Editing a nanobody against a plasmid stabilization protein

The target is a plasmid stabilization protein from Methylococcaceae, or possibly one domain of it: MTKPVRVRPLADTEIDALADYIARDNPHAALRFLEATQQTFDRIREQPGIGSRRYAHLPMLSGLRFWPVEGFEKHLVFYLERENHIDVLRVLHSARNVPMILLNEE

The starting binder is a nanobody (VHH) of 118 residues: QVQLQESGGGLVQAGGSLRLSCAGSGRIISRSGVAWFRQAPGKEREFVSSIGKRGGRTVYRDSVKGRFTIARDNAANAVYLQMNSLKPEDTAVYYCAAWPFSEGRKYWGQGTQVTVSS

The two are predicted to dock like this:
Amino acid sequence: MTKPVRVRPLADTEIDALADYIARDNPHAALRFLEATQQTFDRIREQPGIGSRRYAHLPMLSGLRFWPVEGFEKHLVFYLERENHIDVLRVLHSARNVPMILLNEE
Amino acid sequence: QVQLQESGGGLVQAGGSLRLSCAGSGRIISRSGVAWFRQAPGKEREFVSSIGKRGGRTVYRDSVKGRFTIARDNAANAVYLQMNSLKPEDTAVYYCAAWPFSEGRKYWGQGTQVTVSS
């Protein structure tokens, strides 16, 4: 039985902002991004262990994994597997300073 | 039960106006970006307009820019599409869709018919 996905408010805001940014150039791509993000959450729910642990060595980020939005490889979904759910913490563009952003929760 | 419901469609002469509404149960509209799509008989469903969850960054299909305006009303838990200067080519069933990512679901309305006569 797969665990439900819970999306934190900041991640939800980030998805919305990314979709709006994409839509300024290509409205259809923004819709595909939203659909792909949902599909990526489904993939993670089915196999929580697929995500990279590149940042999990940092004390405040223990257990952190990430996986790219399928078809939008520069957009990364950061998540933790909790006891009863998958906790989606952030959705970020990979060109940003990811370690700095993850350690600054605002 | 339907989670989103469109209304405001109908028959109008070319050059006329209609306002479509997309209303949702619960707080689905206030938690979602919303988009309008349309589908004419025998054609693919096509994007019309979208609005972000917080109301900014509206987007329009090129063929409707300047004629259609999307807006949200948080108090009414609704999104509107104001359609002015309507043309026969705007004839279609119009659908709204919402993405409340906190729920992990996408929602569609059942559609409302817009018919523009010359």

The site is a mostly helical surface of the target, spanning D12 to R45, together with a strand from V5 to V7. Residues are numbered sequentially along each chain, not by an antibody scheme. All structures and binding outcomes here are computed predictions, not measurements. Each trial makes an edit to the working design, the best nanobody so far, and is compared with it.

The first trial is G33N, in the binder's CDR1. The starting design has no reliably modelled position on the target, so no contacts can be assigned to G33. The edit is predicted to be helpful and enters the working design. N33 rests against target L34. Asparagine supplies a side chain and restricts a flexible backbone, either of which may help the nanobody settle.

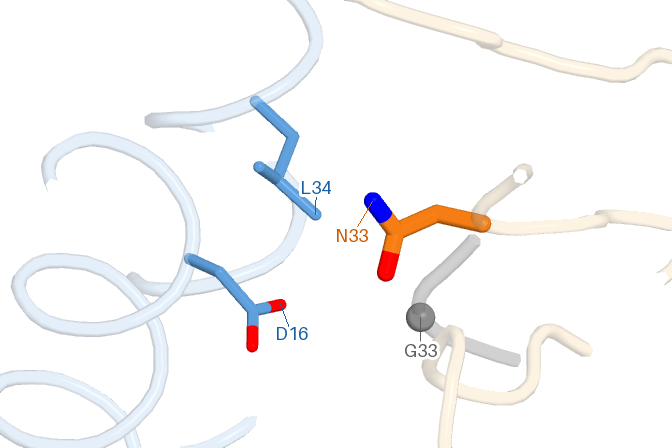
G33N with target D16 and L34, showing the old side chain in gray, the new one in orange and target residues in blue. Throughout, dashed lines are the polar contacts of just the one model drawn; the text goes by what most predictions agree on, which may be fewer bonds.

Next comes K53R in CDR2, where the lysine forms a salt bridge with target D12. The change is predicted to be neutral, and K53 stays. Arginine keeps that bridge and also pairs with and lies against target D16. The extra contact brings no evident gain, suggesting that either positive side chain serves here.

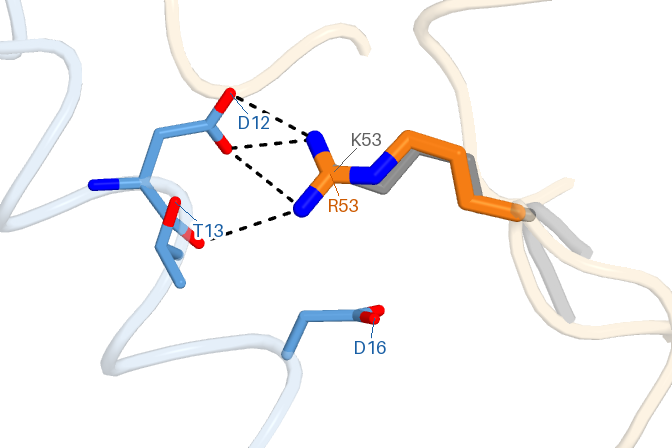
K53R with target D12, T13 and D16.

The neighboring binder residue, R54, forms salt bridges with target D16 and D20. With the edit R54I, the nanobody is predicted to bind more weakly, so arginine is retained. The model no longer places the binder with confidence. A branched hydrocarbon is probably a poor neighbor for these carboxylates, which favor water or polar partners.

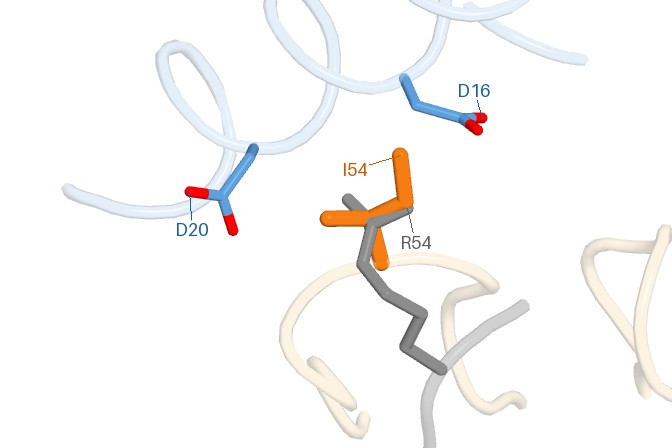
R54I with target D16 and D20.

F101L edits CDR3, where the phenylalanine nestles among target I15, L34, T37, Q38 and F41. It is predicted to destabilize the complex and is dropped. Leucine touches only Q38, and binder W99 loses its own contact with that residue. Although still hydrophobic, leucine seems too small to cover the surface that the ring does.

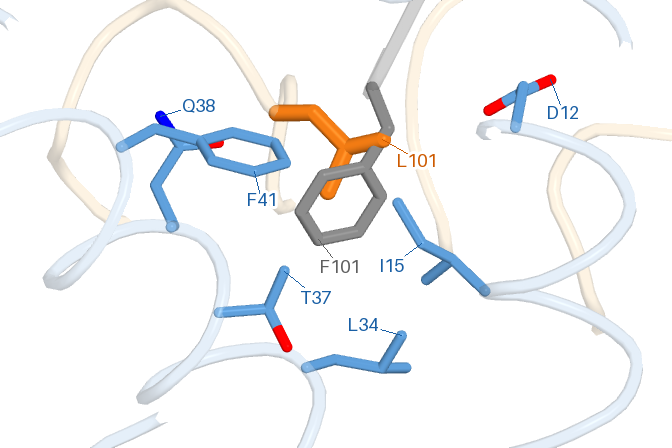
F101L with target D12, I15, L34, T37, Q38 and F41.

F101R puts arginine in place of the same ring and its largely nonpolar contacts. This is predicted to be harmful, and F101 remains. No dependable binding arrangement emerges. Arginine has length, but burying its charge among these side chains is likely costly. Together, the substitutions suggest that the position needs both bulk and hydrophobicity.

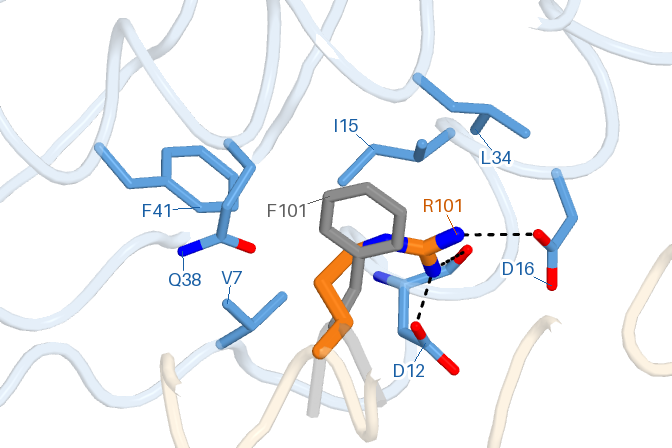
F101R with target V7, D12, I15, D16, L34, Q38 and F41.

Further along CDR3, R105T replaces an arginine that makes a backbone hydrogen bond to target Q38. The edit is predicted to be harmless but offers no advantage, and it is not kept. Threonine only grazes Q38. Apparently neither the long side chain nor this particular bond is essential.

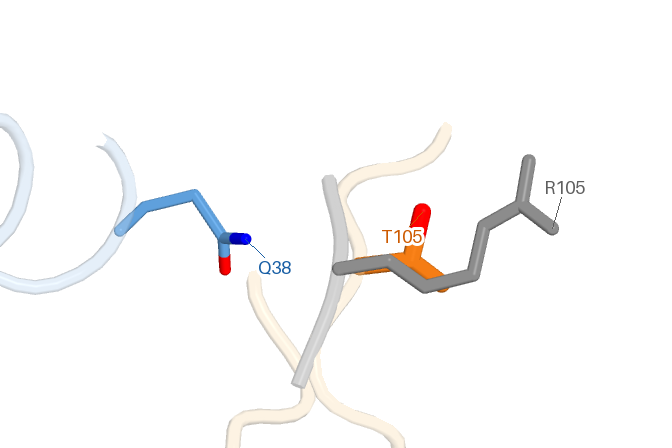
R105T with target Q38.

G104W introduces a large side chain where the CDR3 glycine uses its backbone to hydrogen bond with target Q38 and R45. The prediction is that this is deleterious, so glycine stays. Tryptophan keeps the bond to Q38 but merely leans on R45. Binder W99 gains contact with target L34 while losing E35 and Q38, and binder R54 loses its bridge to target D20. The bulky ring appears to shift the nanobody on the site.

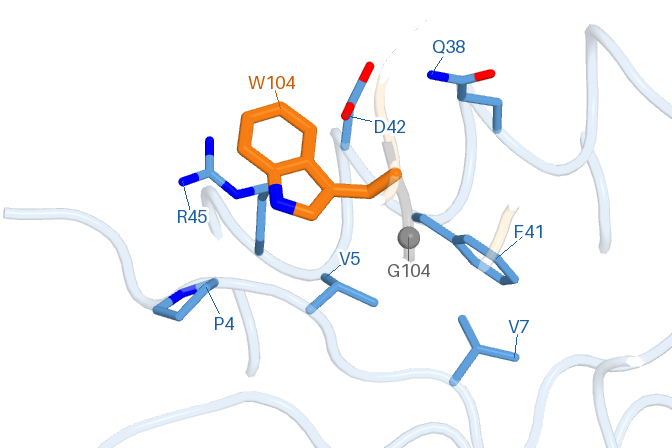
G104W with target P4, V5, V7, Q38, F41, D42 and R45.

P100L changes a CDR3 proline that has no persistent contact with the target. The nanobody is predicted to bind much more tightly, and the working design now carries G33N and P100L. Leucine makes no lasting contact either. However, binder W99 gains a hydrogen bond to target E35, and binder K106 comes to rest on target Q38. The effect is probably indirect: removing proline's backbone constraint may let the loop present its other residues better.

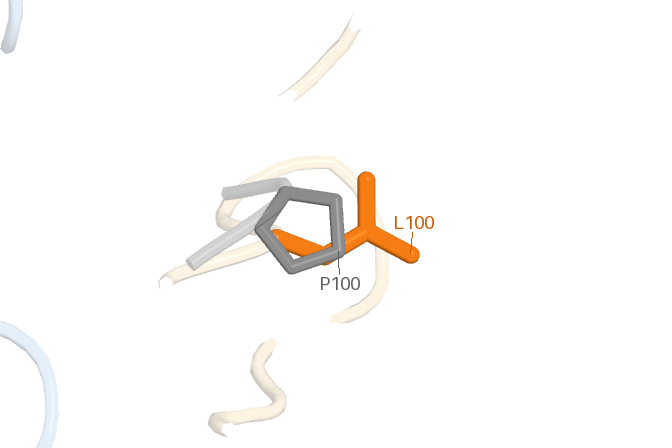
P100L, with no target residue close enough to be drawn.

In CDR2, S50T adds a methyl group to a serine that just brushes target L31. Predicted binding is essentially unchanged, and S50 is retained. Threonine has no consistent target contact. Binder N33 gains a hydrogen bond to target D16, while binder W99 loses its bond to target E35, and these changes may offset each other.

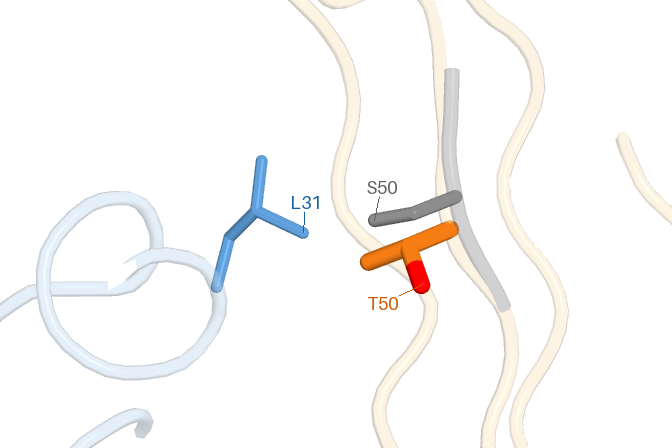
S50T with target L31.

N33L returns to CDR1, where asparagine lies against target L34. It is predicted to be strongly deleterious and is discarded. Leucine still touches L34, but binder K53 now contacts target D16 without a salt bridge, and binder W99 loses contact with target Q38. A hydrophobic neighbor evidently does not guarantee that a hydrophobic residue fits. The smaller, polar asparagine may better suit a position that is also near D16.

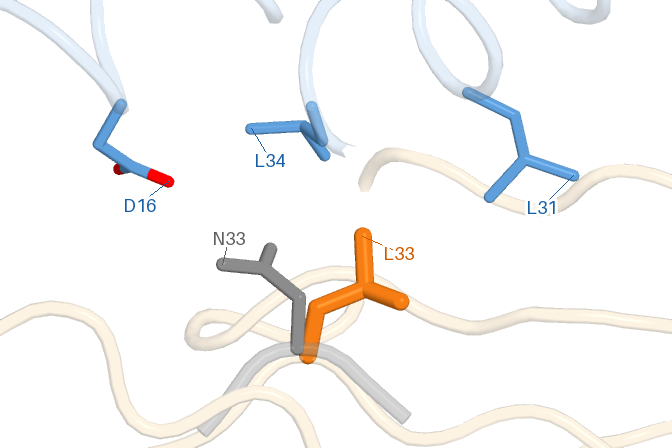
N33L with target D16, L31 and L34.

R57 in CDR2 forms salt bridges with target D16 and D20 and lies along A19, D20 and A23. The edit R57L is predicted to destabilize the complex severely, so R57 stays. Leucine retains only the contact with A23. Arginine probably suits this helix because its long stem covers the alanines while its charged tip meets the aspartates.

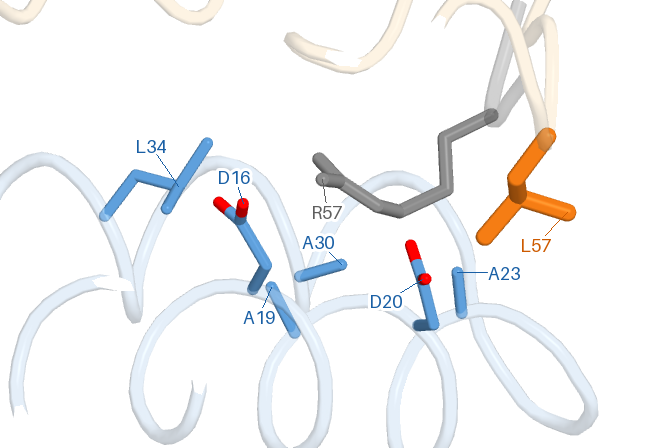
R57L with target D16, A19, D20, A23, A30 and L34.

R57N replaces that same arginine, with its salt bridges and helix packing, by a short polar residue. This variant is predicted to bind more weakly and is set aside, though the loss is smaller than with leucine. Asparagine hydrogen bonds to target D20 and touches A23. Polarity seems to recover part of the interaction, but not what charge and reach provide.

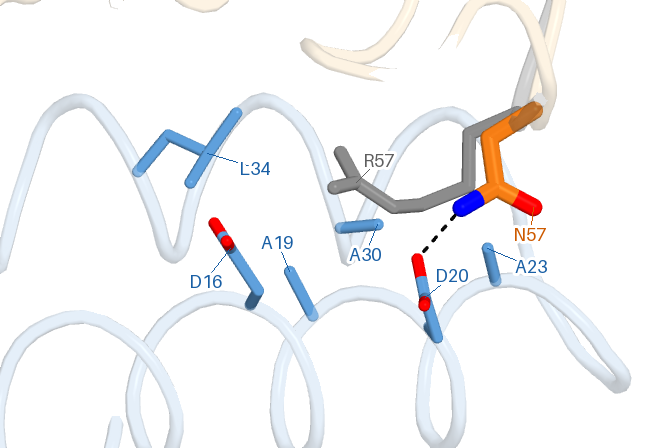
R57N with target D16, A19, D20, A23, A30 and L34.

R54N makes the same substitution at the other binder arginine paired with target D16 and D20. Here it is predicted to be neutral, and the working design keeps R54. Asparagine makes only glancing contact with D20, so these salt bridges look dispensable. The earlier loss with isoleucine may reflect its nonpolar, branched shape more than the missing charge, although that trial preceded P100L.

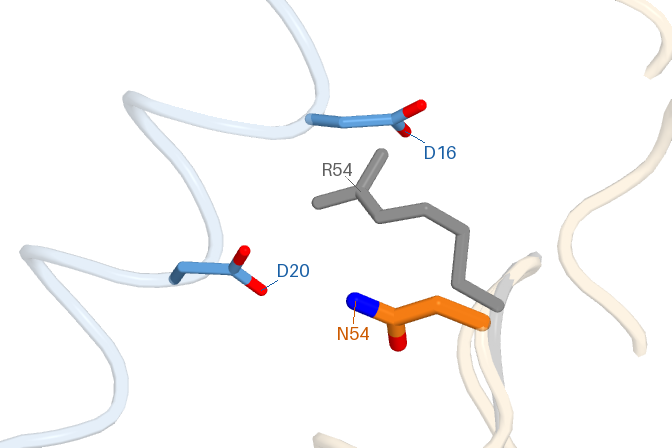
R54N with target D16 and D20.

G104W is now tried with L100 in place, again replacing the glycine whose backbone bonds to target Q38 and R45. It is predicted to be very harmful and is rejected. This time the model finds no convincing placement for the nanobody. Losses in both backgrounds suggest that the loop has little room for bulk here, or needs a backbone shape that glycine adopts easily.

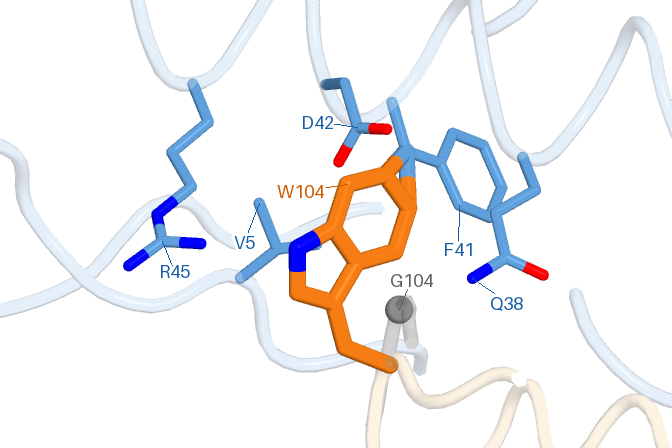
G104W with target V5, Q38, F41, D42 and R45.

K53P alters the CDR2 lysine, which in the current working design forms salt bridges with target D12 and D16. The edit is predicted to destabilize the complex and is not carried forward. Proline touches D16 but cannot pair with either aspartate. Since arginine was tolerated, the missing charge is a plausible cause, though proline may also distort the loop.

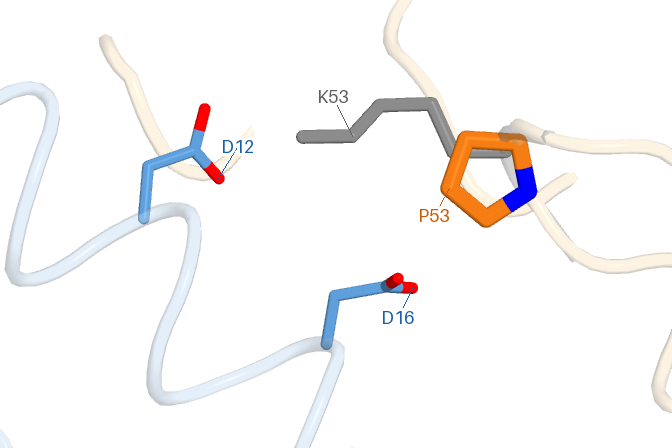
K53P with target D12 and D16.

E103S shortens a CDR3 glutamate that makes only marginal contact with target V5. Serine is predicted to be deleterious, and E103 remains. The new residue touches V5 just as lightly, so the contacts do not explain the loss.

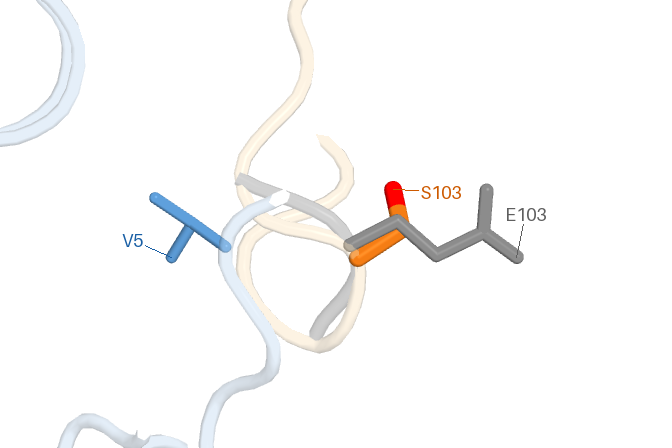
E103S with target V5.

The best design overall carries G33N and P100L. It has a confidently modelled interface and is predicted to bind far more tightly than the starting nanobody.

Its sequence is: QVQLQESGGGLVQAGGSLRLSCAGSGRIISRSNVAWFRQAPGKEREFVSSIGKRGGRTVYRDSVKGRFTIARDNAANAVYLQMNSLKPEDTAVYYCAAWLFSEGRKYWGQGTQVTVSS

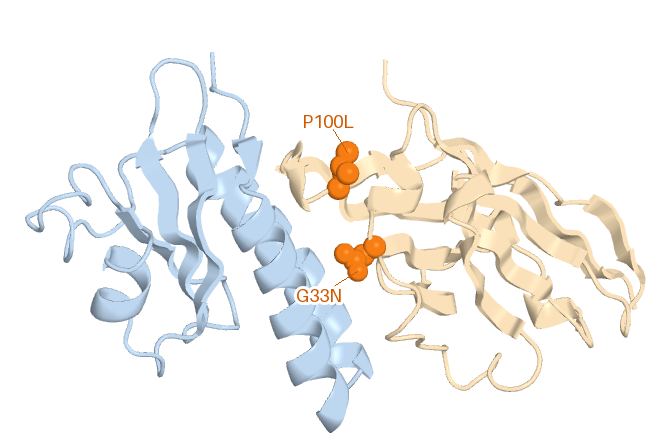
The final complex, with the target in pale blue, the binder in pale orange and side chains that differ from the start as orange spheres.

For this target, the predictions favor positive side chains in CDR2 facing the acidic patch of target D12, D16 and D20. Binder position 57 does best with arginine, position 53 accepts lysine or arginine, and position 54 tolerates polar asparagine in place of arginine. Beside them, binder N33 is preferred over glycine or leucine against target L34.

In CDR3, the predictions favor a large aromatic residue, F101, against target I15, L34, T37, Q38 and F41. They also favor glycine over tryptophan at binder position 104, whose backbone meets target Q38 and R45, and leucine over proline at position 100. Binder E103 is worth retaining despite its sparse contacts, while R105 appears replaceable.

Other modelled contacts are untested by direct edits. Binder W99 lies against target L31, E35 and Q38 and hydrogen bonds to E35, which also forms a salt bridge with binder K106. Binder S102 pairs backbone to backbone with target V7, and binder F47 and V59 together cover target P27, H28 and L31.

The changes to avoid, according to these predictions, are aliphatic replacements at binder positions 33, 54 and 57, a shorter side chain at 57, proline at 53 or 100, a smaller or charged residue at 101, and bulk at 104.